# Minibinder variants against a YdcF family protein

The target is a YdcF family protein from Alphaproteobacteria.

Target sequence: MSAAPLIVIFGAVVRPDGSPSAALLRRIGHGLEAAREHPDAPILCSGGAPRPGPTEASIMARVLLAAGIAPDRLVLDEASLTTLDNVAATVARVEVGGHPYVVACSDAYHLPRIWLLLALHGVECRSWRGREPTPLGHGIAMGLREVLAIPHNLARAMARRRRRTS

Starting binder: DFLKEFIKDEKDAAEFLKKLFRLYEKAKDNPEYRGAVISTLVGFFAQNKEYRKKYPKEYEKFLKEYRKHIDPNFTEEDLDRLN

Backbone model:
């Protein structure tokens, strides 16, 4: 069982010329920050090709490699076309790797839905800065639930300040 | 559609609803996360009218939270139009 989380970069539009959209670049940027904070964590690049051309995952991998991320850190999901697909691929990878939680890298407005879908699968999800969307300290709430034998994935809440980047 | 992944029979519906309200309690102080749970509850009760009667306490709590945070004048007729 891996002690490291799984970093997941949720895909966004690749332009017709194969270049990443501004949205995809922002999500990759969040992934790079998460990768620095979690140097032992693998990175799942999740996103297929809704049009003929390169997959979102392949473009993410190219940018991450160019930014110096070691190839053995990268896991590609080139099949996903919807958020539900991305979540399914994430859940499958968490099961294989035994990751205790996911660090989700996406635009802030998508994070609540990603969190909910992962939580419904029993997967703990944190934003790319590792923060929980709770009004109180995350560790205290989790510690109490563990003592009471409440399932870990139901003991977590997501409440956080969002950072906007432009 | 995604509800079908989690609800295959009556036992699944009860467990799903219980899980949603537990997640709501964790998310309720964050408007965006609270909104994700409320919108899922909208889908649950709009698509499954029989569950409004089967889970009356949960349905009433859902209506109260929707009115509190989204639309104070929301009615069951409004919910039916989302079907």
């Amino acid at each position: 069982m891996s002690a490291a989380p799984l970093i997941v970069i949720f895909g966004a539009v690749v332009r017709p010329d194969g270049s990443p959209s501004a949205a995809l670049l922002r999500r990759i940027g969040h992934g790079l920050e998460a990768a620095r904070e979690h140097p032992d964590a693998p990175i799942l690049c999740s996103g297929g090709a809704p049009r003929p051309g390169p997959t979102e995952a392949s473009i993410m991998a190219r940018v991450l490699l160019a930014a110096g991320i070691a190839p053995d850190r990268l896991v590609l999901d080139e099949a996903s076309l919807t958020t539900l697909d991305n979540v399914a691929a994430t859940v499958a990878r968490v099961e294989v790797g035994g990751h205790p939680y996911v660090v989700a890298c996406s635009d802030a407005y998508h994070l609540p839905r990603i969190w909910l879908l992962l939580a419904l699968h029993g997967v703990e999800c944190r934003s790319w800065r590792g923060r929980e969307p709770t009004p109180l300290g995350h560790g205290i709430a989790m510690g109490l639930r563990e003592v009471l034998a409440i399932p870990h994935n139901l003991a977590r809440a997501m409440a956080r300040r969002r950072r906007r980047t432009s | 559609d995604f509800l079908k992944e989690f609800i295959k029979d009556e036992k699944d519906a009860a467990e799903f609803l219980k899980k949603l309200f537990r997640l709501y309690e964790k998310a309720k102080d964050n408007p965006e996360y609270r909104g994700a749970v409320i919108s899922t509850l909208v889908g649950f009760f709009a698509q499954n009218k029989e569950y409004r009667k089967k889970y009356p306490k949960e349905y009433e709590k859902f209506l109260k939270e929707y009115r509190k945070h989204i639309d104070p004048n929301f009615t069951e007729e409004d919910l039916d139009r989302l079907n």

All structures and binding outcomes here are predictions from modelled interfaces, not measurements.

## Gly43 to Lys

A change is made to the binder: Gly43 to Lys. The predicted outcome for binding is an improvement. Neither residue holds a steady target contact from this spot in helix 3, but the binder settles differently. Its Pro31, Glu32 and Ala36 now meet target Leu136, Gly139 and Leu116, respectively, while its Tyr33 leaves Pro133. Lysine favors a helix more than glycine does, so the gain may come from a steadier helix 3. This mutant becomes the template, the best design so far, on which the next change is made.

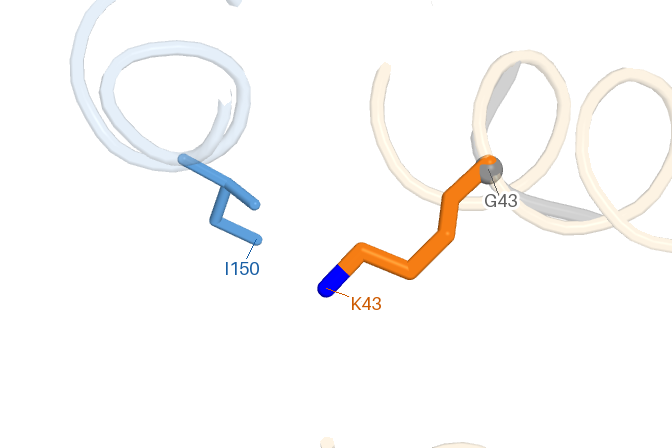
Gly43 to Lys near target Ile150, with the old binder laid onto the new pose; the old side chain is gray, the new one orange and target residues blue. Throughout, dashed lines are the polar contacts of just the one model drawn; only those that persist from model to model count as bonds in the text.

## Glu32 to Ile

With Glu32 to Ile, predicted binding comes out far weaker than for the template. Glu32, early in helix 3, lies against target Gly139, and the mutant has no reliable placement on the target. Isoleucine branches right beside its backbone, which may be awkward so close to the target's main chain. Glu32 stays.

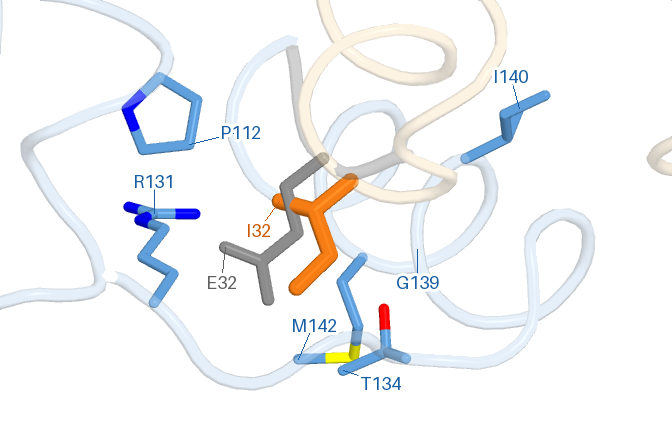
Glu32 to Ile, laid onto the template's pose, with target Pro112, Gly139 and Ile140.

## Phe2 to His

Against the target, the Phe2 to His variant is predicted to perform worse than the template. In helix 1, Phe2 touches target Leu84 and Leu117, whereas histidine reaches only Leu117. A new salt bridge from binder Asp78 to target Arg161 does not make up the difference. The leucine patch probably suits the larger, more hydrophobic ring, and Phe2 is kept.

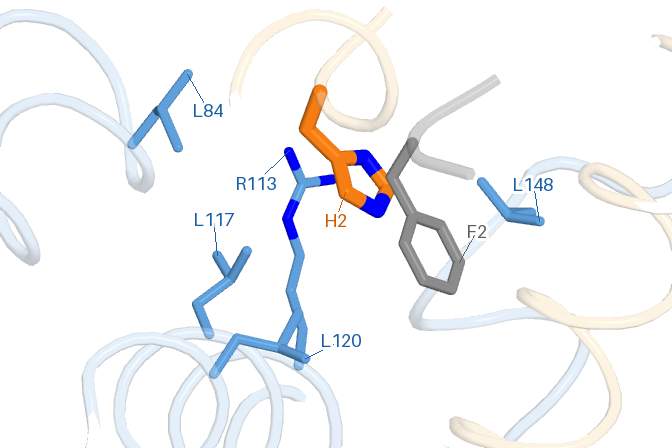
Phe2 to His, with target Leu84, Arg113 and Leu117.

## Leu23 to Ala, Pro31 to Met, Glu32 to Thr and Ser39 to Trp

As for Leu23 to Ala, Pro31 to Met, Glu32 to Thr and Ser39 to Trp together, the binder ends up binding far worse in the model, with no dependable pose. In the template, Leu23 of helix 2 rests on target Trp115 and Ala119, Pro31 on Thr134 through Leu136, and Glu32 on Gly139. Binder Ser39 hydrogen-bonds to the backbone of target Gly143 and Leu144. Alanine could leave a hollow and tryptophan could crowd that backbone, but no single change can be blamed. None is kept.

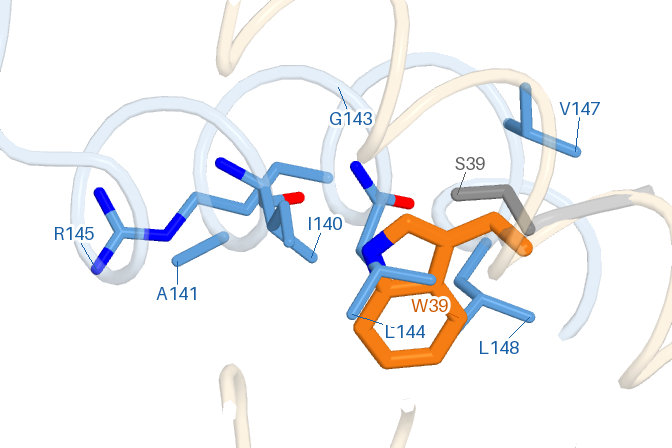
Ser39 to Trp, laid onto the template's pose, with target Gly143, Leu144 and Val147.

## Ile7 to Pro, Arg34 to Lys and Val42 to Leu

Predicted affinity after Ile7 to Pro, Arg34 to Lys and Val42 to Leu stands far below that of the template, and the mutant cannot be placed with confidence. Ile7 sits in a loop without a lasting target contact. In helix 3, Arg34 grazes target Leu136 and Ile140, and Val42 touches Leu148. Proline might distort the loop or leucine might crowd Leu148, but these light contacts do not explain so large a loss. The template is unchanged.

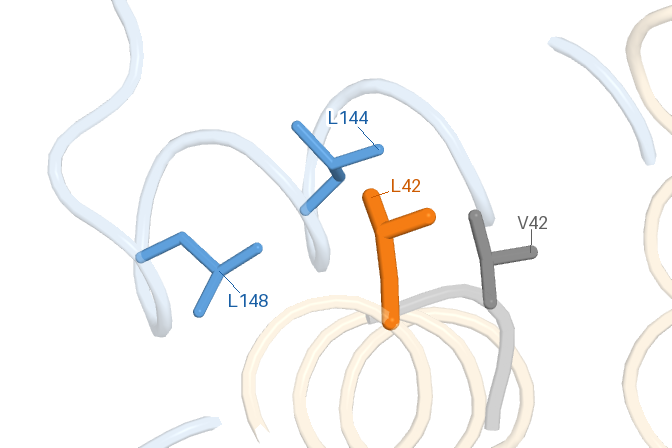
Val42 to Leu, with target Leu144 and Leu148.

## Leu23 to Trp

The binder's Leu23 is changed to Trp. The predicted outcome is a steep decline in binding. Leucine nestles against target Trp115 and Ala119, while the tryptophan mutant finds no convincing pose. The indole ring is largely hydrophobic too, so its size and shape are the likely trouble. Leu23 stays.

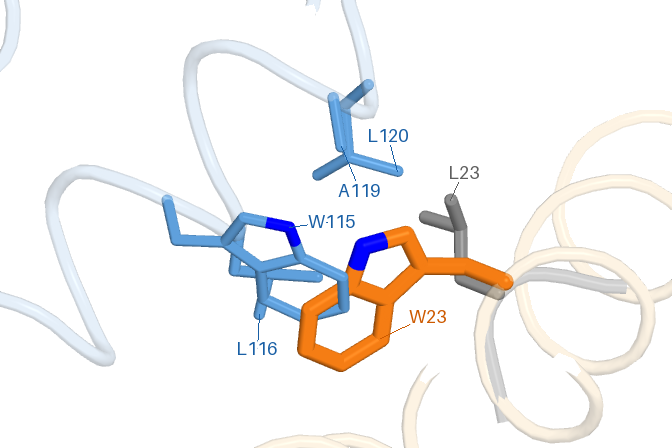
Leu23 to Trp, laid onto the template's pose, with target Trp115, Leu116, Ala119 and Leu120.

## Asn30 to Asp, Tyr33 to Ile, Ala36 to Phe and Ser39 to Met

With Asn30 to Asp, Tyr33 to Ile, Ala36 to Phe and Ser39 to Met, computed binding comes out much weaker than for the template. Loop residue Asn30 only brushes target Arg131, but the others form the contact face of helix 3. Tyr33 covers target Pro112 and Trp115, Ala36 meets Pro112 and Leu116, and Ser39 bonds to the target backbone. The mutant has no trustworthy pose. Losing the tyrosine ring and serine hydroxyl while adding bulk could each contribute, and the set is dropped.

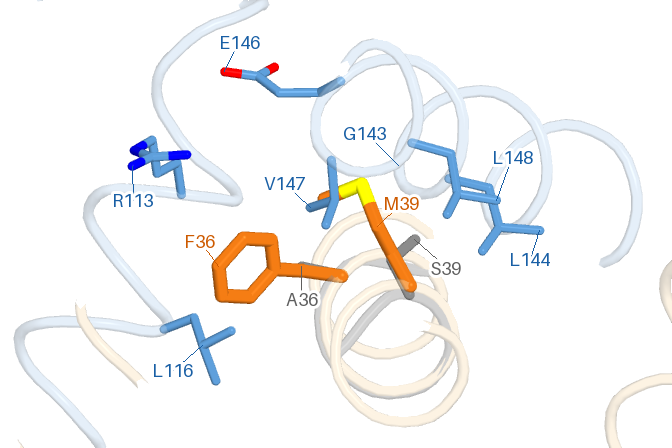
Ser39 to Met and Ala36 to Phe, laid onto the template's pose, with target Arg113, Leu116, Gly143 and Leu144.

## Glu32 to Ala

The Glu32 to Ala variant is predicted to perform better against the target than the template. Alanine keeps the contact with target Gly139, although binder Pro31 and His69 both lose touch with Leu136. The site seems to need no charge, and a small, helix-friendly residue may sit there more easily than long glutamate or branched isoleucine. This mutant is the new template.

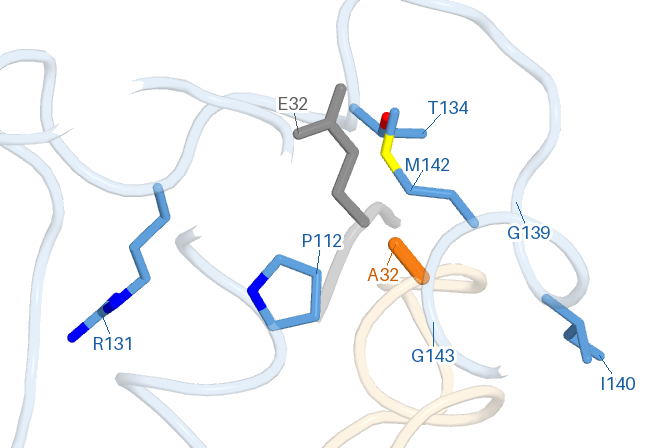
Glu32 to Ala, with target Pro112, Gly139, Ile140 and Gly143.

## Leu23 to Glu

As for Leu23 to Glu, the binder is expected to end up binding far worse. The fit against target Trp115 and Ala119 gives way to an uncertain pose. Glutamate is close to leucine in size, but burying its charge against nonpolar side chains is probably costly. Leu23 is retained.

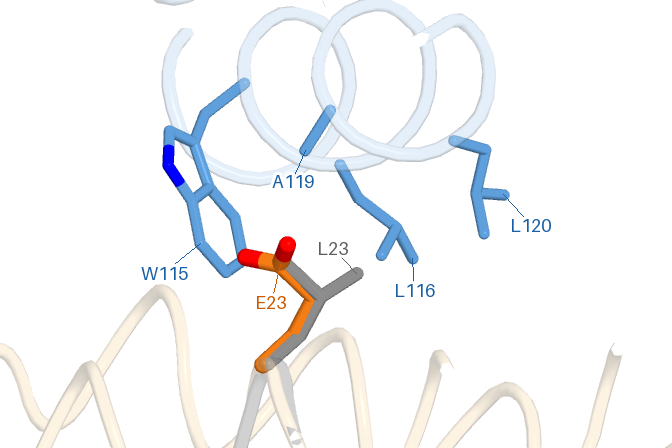
Leu23 to Glu, laid onto the template's pose, with target Trp115, Leu116, Ala119 and Leu120.

## Asn30 to Gln

Modelled affinity after Asn30 to Gln stands about level with that of the template. Asparagine skims target Glu132 from the loop before helix 3, and glutamine makes no steady contact. Binder Pro31 and His69 regain target Leu136, while binder Ile70 loses Met158. This edge position appears to accept either amide, and the template stays as it is.

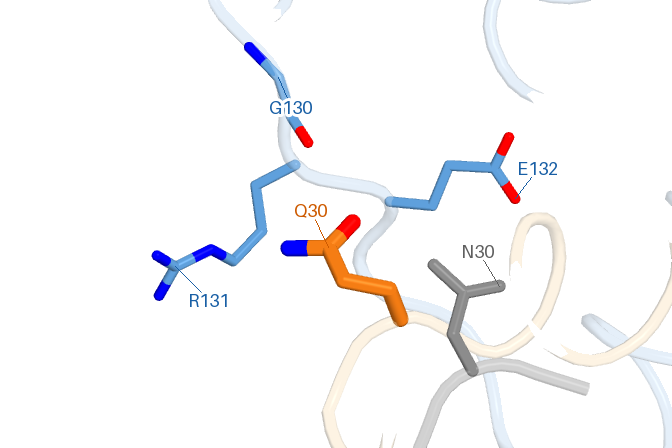
Asn30 to Gln, with target Gly130, Arg131 and Glu132.

## Pro31 to Ser, Tyr33 to Ala, Ala36 to Leu and His69 to Asn

Four changes are made to the binder: Pro31 to Ser, Tyr33 to Ala, Ala36 to Leu and His69 to Asn. The predicted outcome for binding is a large decline. Ser31 hydrogen-bonds to the backbone of target Thr134, replacing proline's backbone bond with Ile140. Ala33 keeps target Trp115 and reaches Trp128, but gives up tyrosine's hold on Leu111 and Pro112. Leu36 trades target Leu116 for Arg113 and Gly143, and Asn69 in helix 5 meets Leu136 instead of Ile140.

The whole binder moves, taking its Phe2 off target Leu84 and Leu117 and onto Leu120. The new contacts apparently cannot replace the old hydrophobic ones, though the responsible change is not isolated. None is carried forward.

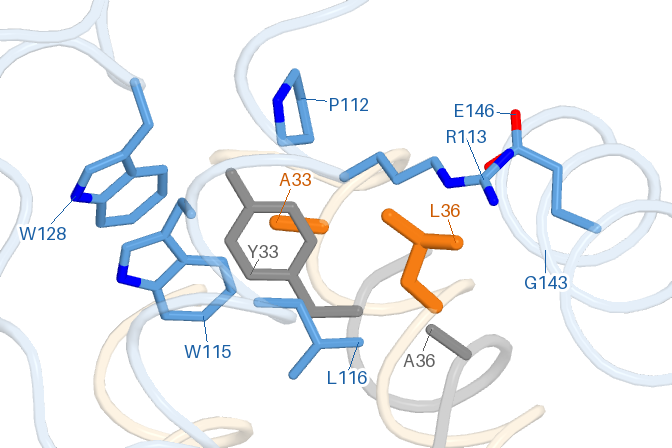
Ala36 to Leu and Tyr33 to Ala, with target Pro112, Arg113, Trp115, Leu116 and Trp128.

## Leu23 to Tyr

With Leu23 to Tyr, predicted binding comes out far weaker than for the template. Leucine's contacts with target Trp115 and Ala119 again give way to an unreliable pose. Taken with the tryptophan and glutamate mutants, this suggests a snug nonpolar site with little room for a ring or tolerance for a charge. Leu23 remains.

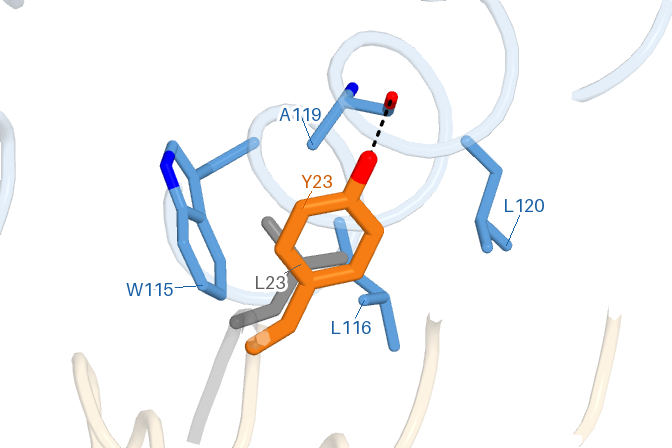
Leu23 to Tyr, with target Trp115, Leu116, Ala119 and Leu120.

## Pro72 to Leu

In the model, the Pro72 to Leu variant performs on par with the template. Neither side chain engages the target steadily from this loop, so the added hydrophobic surface seems to have nothing to cover. The change is not adopted.

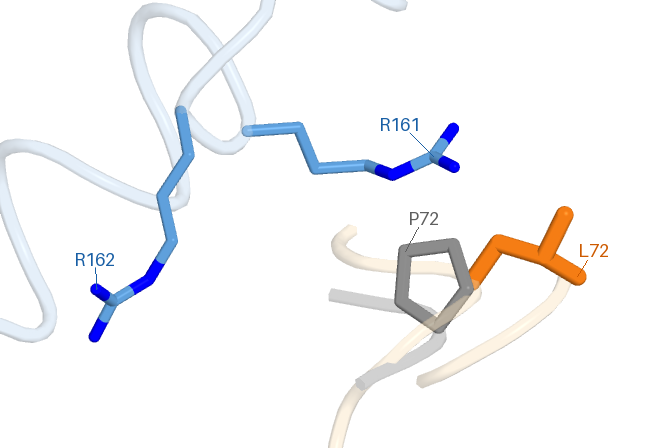
Pro72 to Leu, with target Arg161 and Arg162.

## Asn30 to Gln, Ala36 to Glu and Ile70 to Phe

As for Asn30 to Gln, Ala36 to Glu and Ile70 to Phe, the binder ends up with better predicted binding. Glu36 keeps alanine's contacts with target Pro112 and Leu116 and extends to Arg113, whose charge complements its own. Gln30 loses the faint touch on target Glu132, and Phe70 in helix 5 gives up isoleucine's contacts with Ile140 and Met158. The pose shifts, and binder Pro31 leaves target Gly139.

Gln30 made little difference alone, and Glu36 is a plausible source of the gain, but this mutant cannot separate it from Phe70. All three changes enter the template.

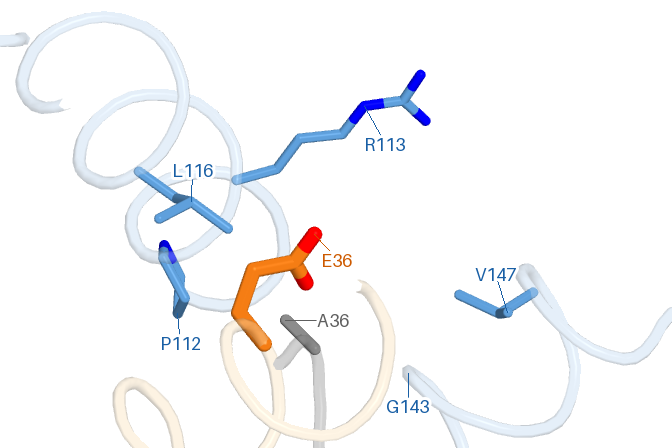
Ala36 to Glu, with target Pro112, Arg113 and Leu116.

## Asp1 to Ser, Gly35 to Asp, Tyr55 to Phe and Arg81 to Lys

Computed affinity after Asp1 to Ser, Gly35 to Asp, Tyr55 to Phe and Arg81 to Lys stands above that of the template. Positions 1 and 55 lie in loops, 35 in helix 3 and 81 in helix 6, and none has a steady target contact before or after. The binder shifts its seat, but the contacts do not account for the gain. All four changes are carried forward.

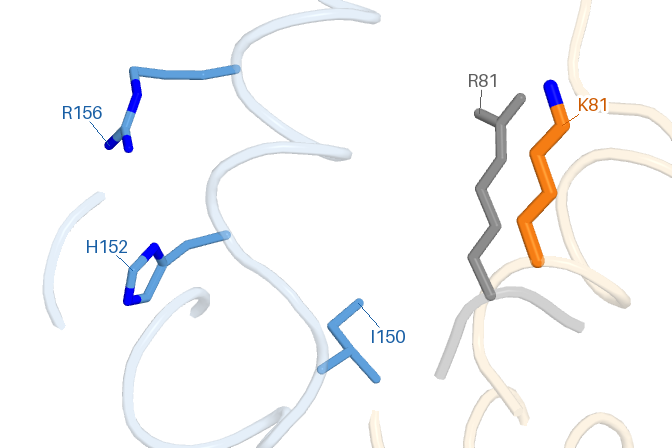
Arg81 to Lys, with target Ile150, His152 and Arg156.

## Glu36 to Arg

The binder's Glu36 is changed to Arg. The predicted outcome for binding is a sharp decline. In the current template, Glu36 lies along target Pro112, Arg113 and Leu116 and forms a salt bridge with Arg113. Arginine touches the same residues but sets positive charge against positive charge. The pose shifts and binder Lys43 is no longer close to target Arg113, yet that relief seems too small to offset the new repulsion. Glu36 stays.

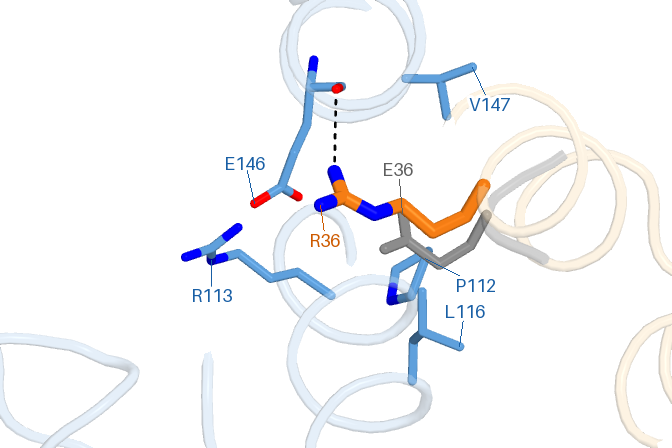
Glu36 to Arg, with target Pro112, Arg113 and Leu116.

## Glu36 to Ala

With Glu36 to Ala, predicted binding comes out weaker than for the template. Alanine loses the salt bridge and only grazes target Pro112, Leu116 and Leu148. The binder moves, and its Thr40 comes off Leu116. This change isolates a contribution from Glu36, probably through both reach and charge, and the milder loss than with arginine fits removing an attraction without adding a repulsion. Glu36 is kept.

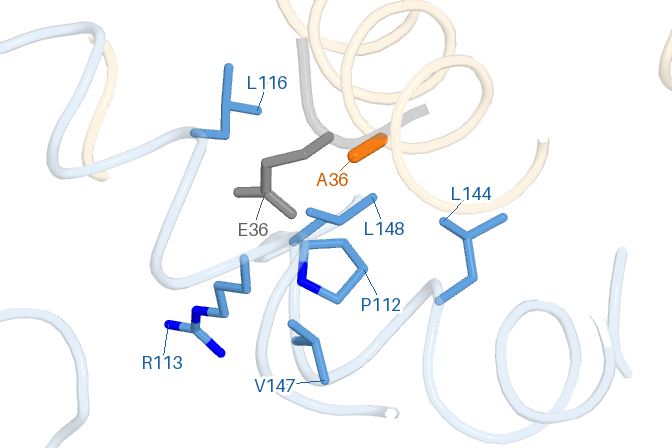
Glu36 to Ala, with target Pro112, Arg113, Leu116 and Leu148.

## The final design

The best design is the template that emerges from the changes at positions 1, 35, 55 and 81. It carries Ser1, Gln30, Ala32, Asp35, Glu36, Lys43, Phe55, Phe70 and Lys81. It is predicted to bind far better than the starting binder, and its modelled interface is a confident one.

Final binder: SFLKEFIKDEKDAAEFLKKLFRLYEKAKDQPAYRDEVISTLVKFFAQNKEYRKKFPKEYEKFLKEYRKHFDPNFTEEDLDKLN

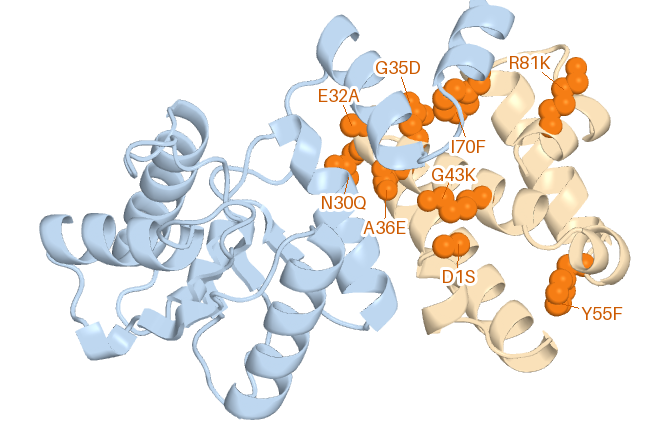
The final complex, with the target pale blue, the binder pale orange and side chains that differ from the start as orange spheres.

## What the predictions favor

The predictions favor hydrophobic coverage of the target's helical stretch from Leu111 to His121, together with nearby Leu84. Binder Phe2 covers Leu84 and Leu117 better than histidine does, and position 23 prefers leucine against Trp115 and Ala119. Binder Phe6, Phe16 and Lys19 gather around target Leu120, with Lys19 bonding to its backbone, although these are never varied. Binder Tyr33 spans target Leu111, Pro112 and Trp115, and is replaced only alongside other changes, in mutants that fare much worse.

Along binder helix 3, the models favor a small residue at 32, lysine over glycine at 43, and glutamate at 36 to pair with target Arg113. Positions 30 and 72 tolerate the replacements tried. The changes to avoid are an aromatic ring or an acid at 23, isoleucine at 32, a positive charge at 36, and rebuilding several contact positions of helix 3 at once.